An arginine near the N terminus lent a positive charge to the binding site on HigB, a bacterial mRNA interferase. The rest of the site consisted largely of hydrophobic, aromatic and polar side chains on strands and loops. All structures and changes in binding described here came from computation, and none was measured.

Target sequence: MRVIAKKTLQNFWEKFPNSKQQLLSWYQVFDKNNFDNSNAVKAVFGSADFIGNNKVIFNICGNHYRLIVKINYTTQIVYILFVGTHSEYDNLKNIKTL

Starting binder sequence: KKLTKKDVNKLKRAIKKKFPNIDPKLVEQIINAMEKALKKAGSGASVAKIMKLFFDTLDSEGIELDDDQEMFVAERFTAVLMA

Backbone model:
């Protein structure tokens, strides 16, 4: 799948270097594979939280970081909506409108 | 599928409206990459294959979009392909 925007992840792990290994691993899984539906994503990422409108929350480094994406299964494009600390995630008021 | 002249004009207008300071040459390069992707994909290709070939074309030709441009162009091209 095409991940938009890779630079968002790069900027984040430059600021939080301990996130790099797991964010890069996440990126490589999506970069190297196509997923036909949410069940296929869930099969690889069993702890992912599917919050509707093809939006998915991934935990990075346990509960330290949150990654929120929107997946278009027709185009095979993943849009990064948010990457941040658990604290920054808790301060989001309405993740359904991201 | 083939981009009509109406599709091309609509795409160019939308890109220039969203990014008023965009280089007109970059807009032409984006449209050209879309046309190349459709030609390479051939008849009956999936939207996913066309979009992959589009991004592969941008990458191979050294056409660089910023994050906001890439997102907008991806969504607008998808809308044309699915119409």
């Amino acid at each position: 799948m095409r991940v938009i925007a890779k630079k968002t992840l790069q900027n984040f792990w430059e600021k939080f270097p301990n996130s790099k290994q797991q964010l890069l691993s996440w990126y490589q899984v999506f970069d190297k594979n196509n997923f036909d539906n949410s069940n296929a994503v869930k099969a690889v990422f069993g702890s992912a939280d599917f919050i509707g409108n093809n939006k998915v929350i991934f935990n990075i480094c346990g509960n330290h970081y949150r990654l929120i994406v929107k997946i278009n299964y027709t185009t095979q494009i993943v849009y990064i909506l948010f990457v941040g600390t658990h604290s920054e995630y808790d301060n989001l008021k309405n993740i359904k409108t991201l | 599928k083939k981009l009509t002249k109406k599709d091309v004009n609509k795409l160019k207008r939308a890109i220039k409206k969203k990014f008023p300071n965009i280089d007109p040459k970059l807009v032409e390069q984006i449209i050209n990459a879309m046309e190349k992707a459709l030609k390479k994909a051939g008849s009956g290709a999936s939207v996913a294959k066309i979009m992959k070939l589009f991004f592969d074309t941008l990458d191979s030709e050294g056409i660089e979009l910023d994050d906001d441009q890439e997102m907008f162009v991806a969504e607008r091209f998808t809308a044309v392909l699915m119409a």

The starting binder met HigB with helices 3 and 4. On helix 3, Ala48 formed a backbone-to-backbone hydrogen bond with target Thr74, Met51 lay against target Thr75, and Phe55 covered target Arg2 and Ile4. Binder Asp59 and Glu70 formed salt bridges with Arg2, while helix 4 ran past target Ala5, Tyr79 and the two threonines.

## Variant 1

D67F+E75M made predicted binding weaker than that of the starting design. On helix 4, Asp67 had rested against target Ala5, and phenylalanine reached Ile4 as well. Met75 lay on target Tyr79, as glutamate had. The contacts did not explain the decline, although removing both acids may have been unfavorable near a basic patch of HigB. The starting design was retained.

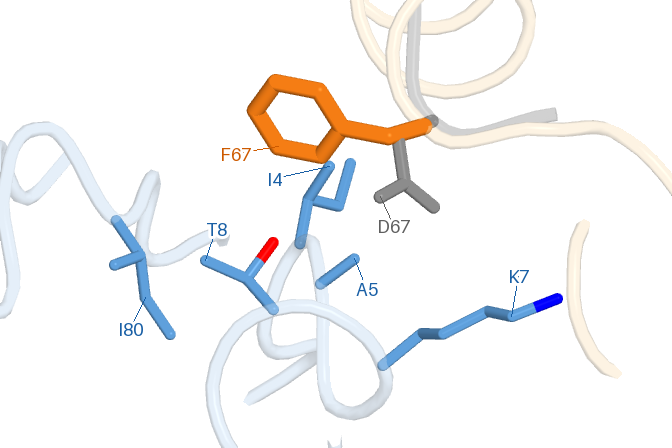
D67F near target Ile4, Ala5 and Lys7, with the old side chain in gray, the new one in orange and target residues in blue. Here and below, any dashes link polar atoms that lie close in one sampled model; a bond that most other predictions lack is treated as absent in the text.

## Variant 2

With V47P+T78S included, the binder was predicted to outbind the starting design. On helix 3, Val47 had only grazed target Thr74 and Thr75, whereas proline settled against Thr74. On helix 4, the smaller Ser78 gave up threonine's packing on target Thr75 and lightly brushed that residue, Asn72, Ile77 and Tyr79. Binder Met82 gained contact with target Asn72 and Thr75. A rigid proline and a trimmed side chain may together have seated the binder better against the threonine loop. Both mutations were carried forward.

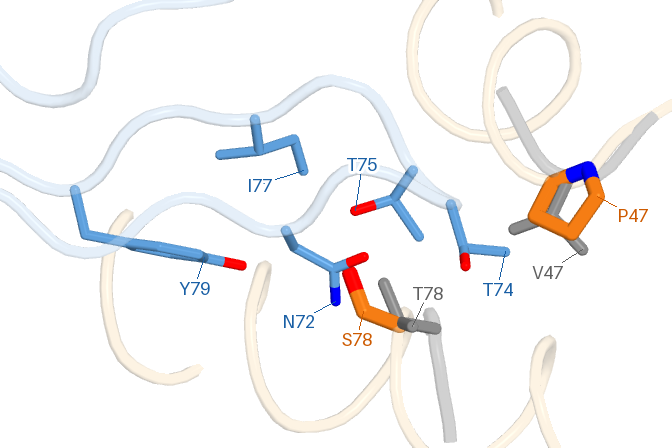
V47P and T78S with target Asn72, Thr74, Thr75, Ile77 and Tyr79.

## Variant 3

When F55K+E70L was introduced, the computed verdict was a large impairment relative to the best design so far. The variant could not be placed reliably on HigB, so its contacts were unknown. The mutations removed both the aromatic ring over target Arg2 and Ile4 and the Glu70 salt bridge to Arg2. Lysine would also have brought a like charge toward the arginine, a plausible source of repulsion.

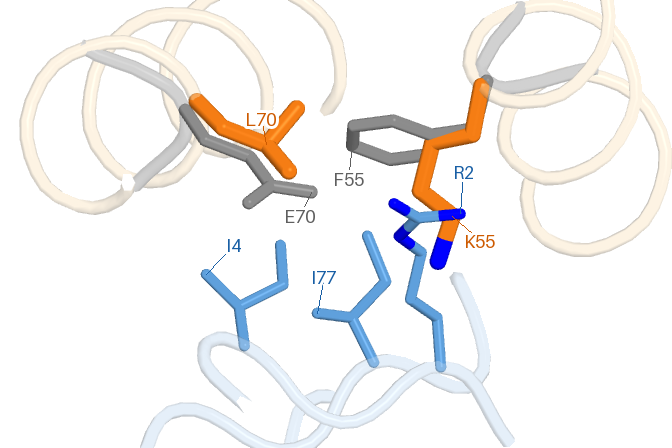
F55K and E70L, overlaid on the earlier design's pose, beside target Arg2, Ile4 and Ile77.

## Variant 4

A48R+E70D made modelled binding much weaker. Ala48, on helix 3, had fitted against target Thr75 and Gln76, but arginine touched only Gln76, and binder Met82 also lost Thr75. The shorter Asp70 stayed on target Ile4 without bridging to Arg2. A long side chain at position 48 may have disturbed the close approach to the loop, though its effect was not separated from that of the lost bridge.

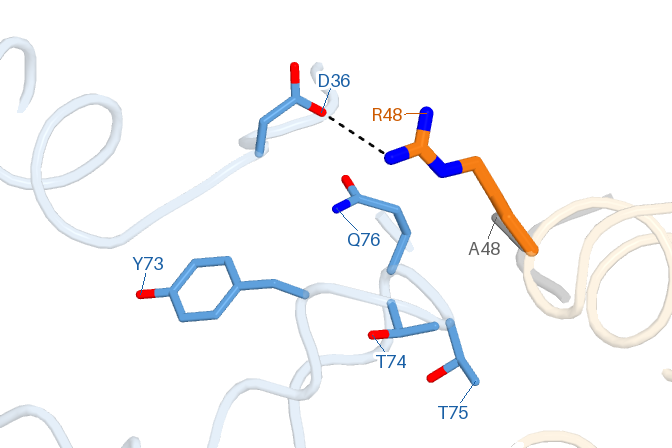
A48R beside target Thr74, Thr75 and Gln76.

## Variant 5

As long as it carried E70F+A74M, the binder was expected to fall far short of the best design so far. No dependable bound structure emerged. Previously, Glu70 had contacted target Arg2 and Ile4, and Ala74, a turn further along helix 4, had sat against target Tyr79. Both replacements were bulkier and may have left the helix too little room to lie against the strands.

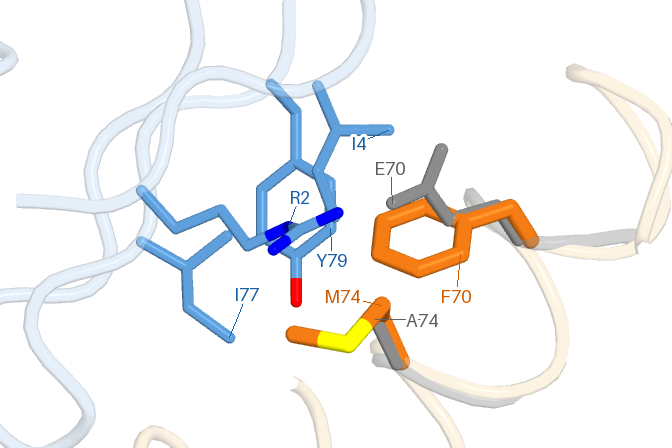
E70F and A74M, superimposed on the earlier design's pose, with target Arg2, Ile4, Ile77 and Tyr79.

## Variant 6

On introducing K17R+M82E, the predicted verdict was improvement. Position 17, on helix 1, had no persistent contact with HigB as either residue. At the end of helix 4, Met82 had leaned on target Asn72, Thr74 and Thr75; glutamate kept the Thr74 contact and hydrogen-bonded to Asn72. Binder Ser78 also gained a hydrogen bond to target Thr75. A carboxylate plausibly suited this polar edge better than methionine, although K17R could have contributed. The variant became the best design so far.

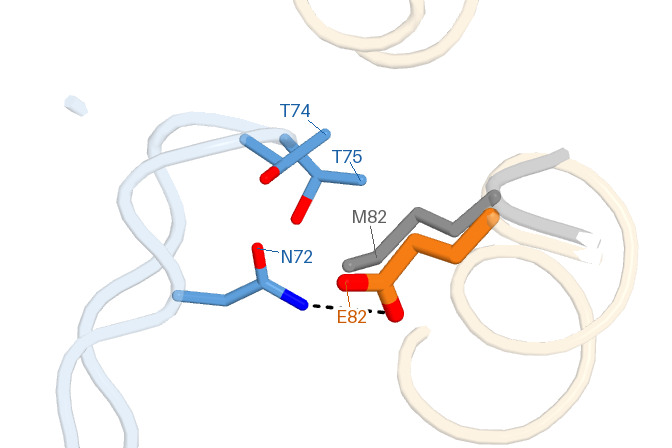
M82E with target Asn72, Thr74 and Thr75.

## Variant 7

M51T+E70D left predicted binding about the same. Thr51, on helix 3, preserved methionine's packing on target Thr75 and Ile77 and added a hydrogen bond to the Thr75 backbone. Asp70 again kept target Ile4 but lost Arg2. Meanwhile, binder Asp59, whose starting salt bridge to Arg2 had lapsed, regained it, and Phe55 picked up target Ile4 and Ile77. These gains may have offset the loss. The pair was not kept, but its tolerance cast suspicion on A48R in variant 4.

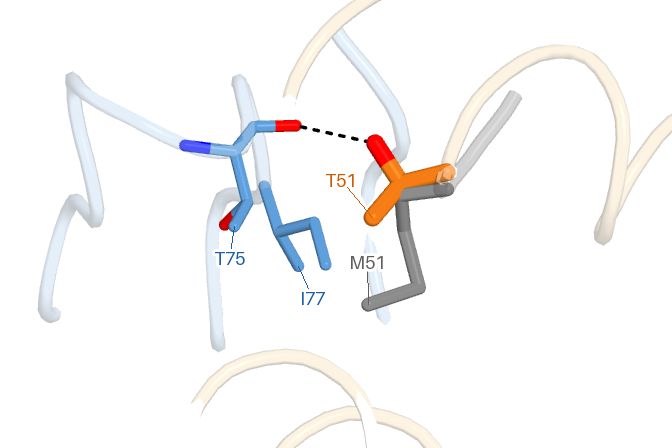
M51T next to target Thr75 and Ile77.

## Variant 8

With M51H+E75K present, the binder was predicted to underperform the best design so far by a wide margin. His51 still touched target Thr75 and Ile77. Lys75 remained on target Tyr79 but lacked the hydrogen bond that the Glu75 backbone had made to it. Binder Ser78 and Glu82 lost their hydrogen bonds to target Thr75 and Asn72, respectively. Either the stiff imidazole or the charge reversal may have shifted helix 4, evidently outweighing new contacts from binder Phe55 and Asp59.

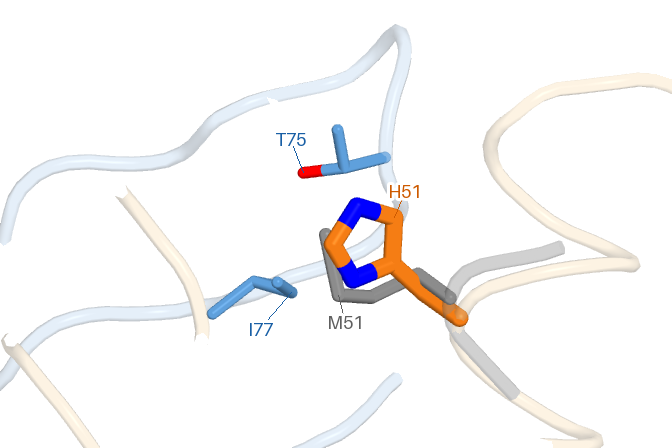
M51H next to target Thr75 and Ile77.

## Variant 9

When A74I+E82S was introduced, the modelled result was severe impairment, and the binding pose was uncertain. On helix 4, a branched side chain replaced the alanine facing target Tyr79, and serine was probably too short to reproduce the Glu82 hydrogen bond to target Asn72. As in variant 5, crowding at binder position 74 was a reasonable but unisolated explanation.

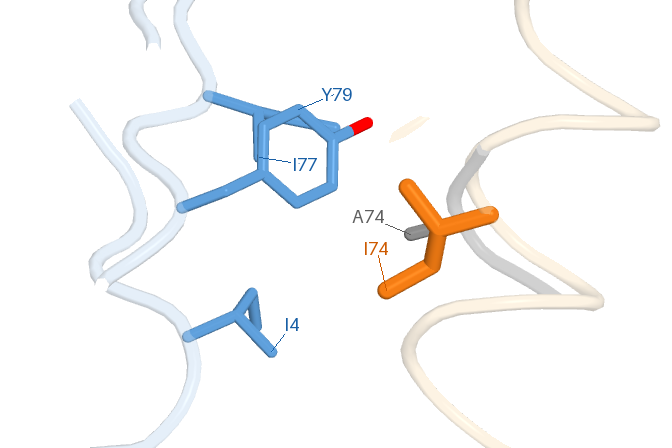
A74I with target Ile4, Ile77 and Tyr79.

## Variant 10

F55S+E82R made computed binding far weaker and yielded no trustworthy complex. Serine removed the helix 3 ring that had lain against target Arg2, while arginine put a hydrogen-bond donor where Glu82 had offered an acceptor to target Asn72. Either loss could have unsettled the interface.

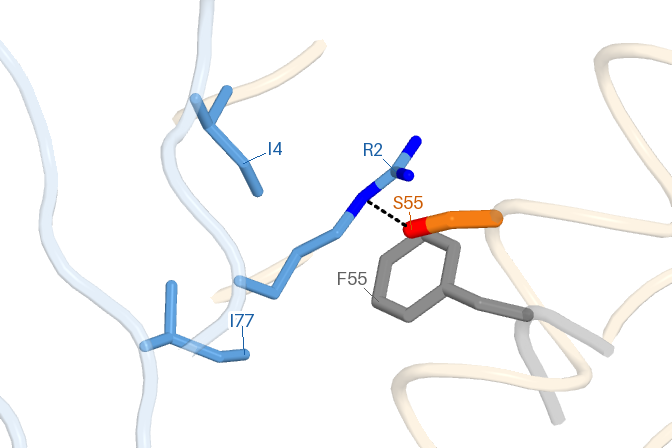
F55S with target Arg2, Ile4 and Ile77.

## Variant 11

As long as E70V+E75D was included, the binder was expected to track the best design so far closely. Val70 gave up the salt bridge to target Arg2 but still lay against Ile4, which binder Phe55 now also reached. Asp75 retained both the packing and the backbone hydrogen bond to target Tyr79. The Glu70 bridge thus appeared dispensable, at least with a compact replacement. Neither mutation was adopted.

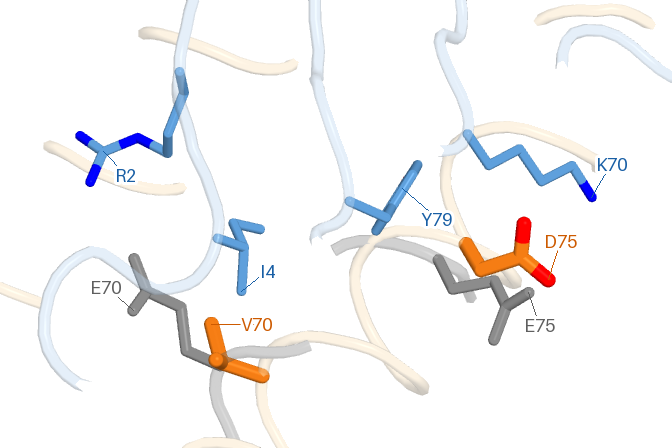
E70V and E75D among target Arg2, Ile4, Lys70 and Tyr79.

## Variant 12

For F55S+D67W, the predicted verdict was marked impairment. Ser55 stayed against target Arg2 and hydrogen-bonded to it, and Trp67 extended the Ala5 contact of aspartate to target Ile4 and Leu81. Binder Glu75 gained a salt bridge to target Lys70. However, binder Ala48 lost its backbone bond to target Thr74, and Ser78 switched its hydrogen bond from target Thr75 to Tyr79. The exchange of bulk between the helices may have tilted the binder away from the threonine loop.

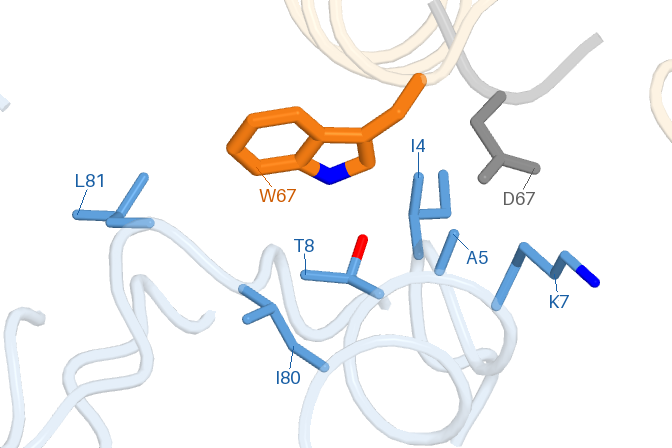
D67W near target Ile4, Ala5, Lys7 and Leu81.

## Variant 13

M51Q+M71V made predicted binding much weaker. Gln51 kept methionine's contacts with target Thr75 and Ile77. On helix 4, Met71 had spanned target Ile4 and Tyr79, which the shorter valine scarcely reached. Although binder Phe55 gained Ile4 and Asp59 bridged to target Arg2, the hydrogen bonds from binder Ala48 and Ser78 to the threonine loop disappeared. Thinner hydrophobic packing may have loosened the whole fit.

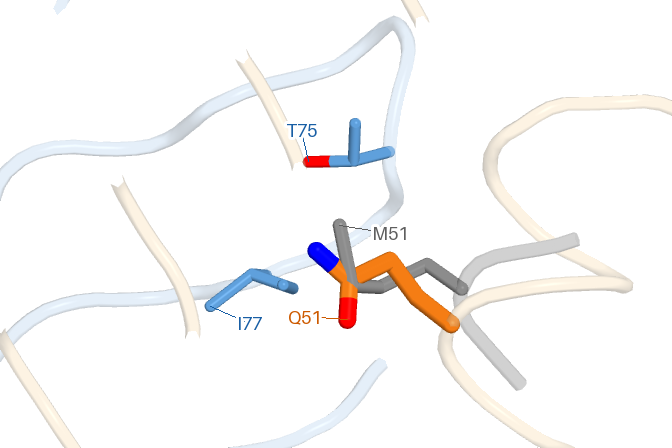
M51Q beside target Thr75 and Ile77.

## Variant 14

With P47Y+M51L included, the binder was computed to trail the best design so far substantially. On helix 3, Tyr47 added target Thr75 to proline's Thr74 contact, Leu51 stayed on target Thr75 and Ile77, and Phe55 gained target Ile4. Across the interface, however, binder Met71 left target Tyr79 and Ser78 lost its hydrogen bond to Thr75. The larger ring or the branched leucine may have displaced helix 4.

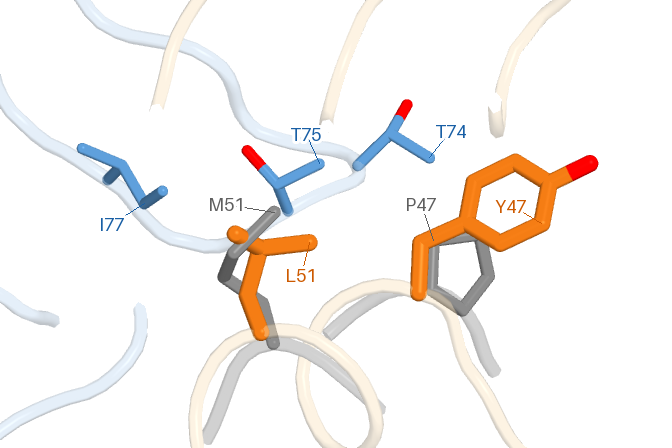
P47Y and M51L with target Thr74, Thr75 and Ile77.

## Variant 15

When E70K+A74M was introduced, the expected outcome was a large impairment, and no reliable pose was found. Lysine replaced the Glu70 salt bridge with a like charge near target Arg2, and methionine again enlarged the alanine facing target Tyr79. Because aspartate and valine had been tolerated at position 70, repulsion or crowding seemed likelier than the missing bridge alone.

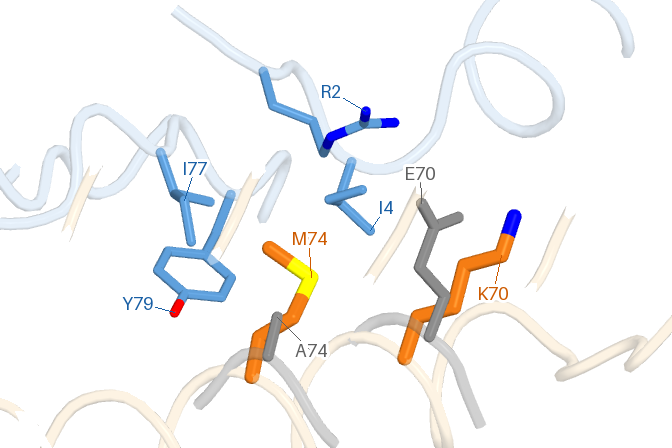
E70K and A74M with target Arg2, Ile4, Ile77 and Tyr79.

## Variant 16

A37G+L58V made predicted binding stronger. Neither position 37 on helix 2 nor position 58 on helix 3 touched HigB consistently, before or after. Nearby, binder Phe55 gained target Ile77, and Asp59 recovered its salt bridge to target Arg2. The smaller side chains may have let helix 3 settle differently, but those contacts had also appeared in variants 7 and 8 and could not fully explain the gain. Both mutations were carried forward.

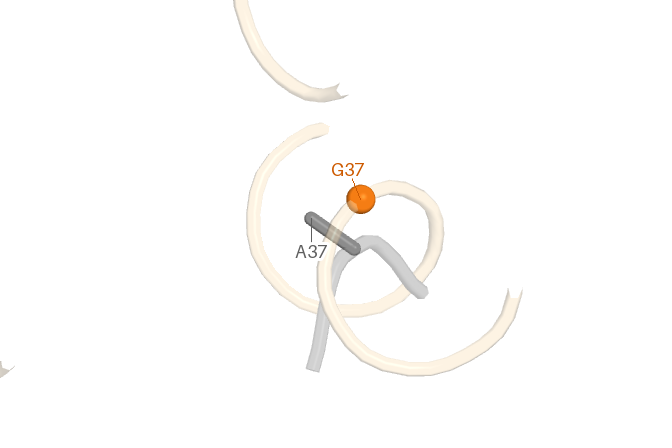
A37G, with no target residue close enough to be drawn.

## Variant 17

With V8L+S43P included, the binder was predicted to perform about as well as the best design so far. Position 8 on helix 1 and position 43 in a loop made no lasting contact with HigB in either form, consistent with the neutral result. The pair was not retained.

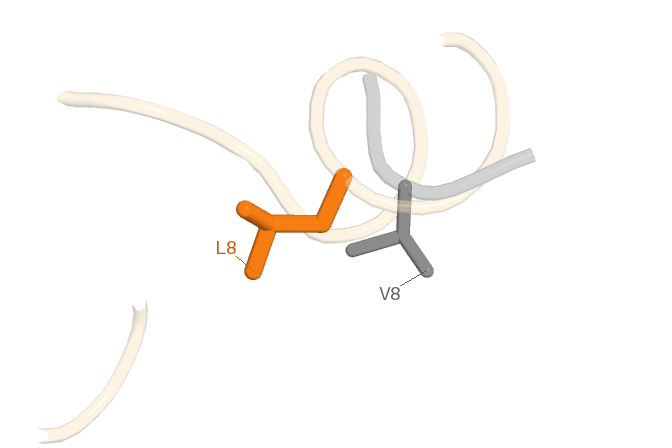
V8L, with no target residue within drawing range.

## Final design and preferences of the site

Variant 16 was the best design overall, carrying K17R+A37G+V47P+L58V+T78S+M82E. It was predicted to bind far better than the starting design, with a confidently modelled interface.

Final binder sequence: KKLTKKDVNKLKRAIKRKFPNIDPKLVEQIINAMEKGLKKAGSGASPAKIMKLFFDTVDSEGIELDDDQEMFVAERFSAVLEA

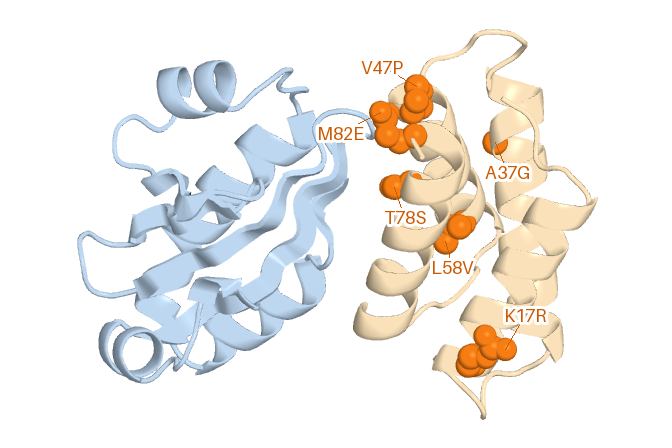
The final complex, with HigB in pale blue, the binder in pale orange and side chains that differ from the start as orange spheres.

Because mutations came in pairs, preferences at single positions remained inferences. The predictions favored a close fit to the target's Thr74–Thr75 loop, using proline at binder position 47, alanine at 48 and serine at 78. The Ser78 hydrogen bond to Thr75 was lost in several strongly impaired variants. Glutamate was favored at position 82, although in the final model it contacted Thr74 without the earlier bond to Asn72.

Over the target's strands, the predictions favored an aromatic Phe55 on Arg2, Ile4 and Ile77, with a long hydrophobic Met71 and a small Ala74 against Tyr79. Position 51 accommodated methionine or threonine against Thr75 and Ile77. Acids suited binder positions 59, 67 and 75, with Asp59 pairing with target Arg2, while position 70 tolerated glutamate, aspartate or valine.

The predictions disfavored variants that enlarged binder positions 48 or 74, placed large aromatics at 47 or 67, shortened Met71, removed the Phe55 ring or brought lysine toward target Arg2. Added contacts did not help when the hydrogen bonds to the threonine loop were lost.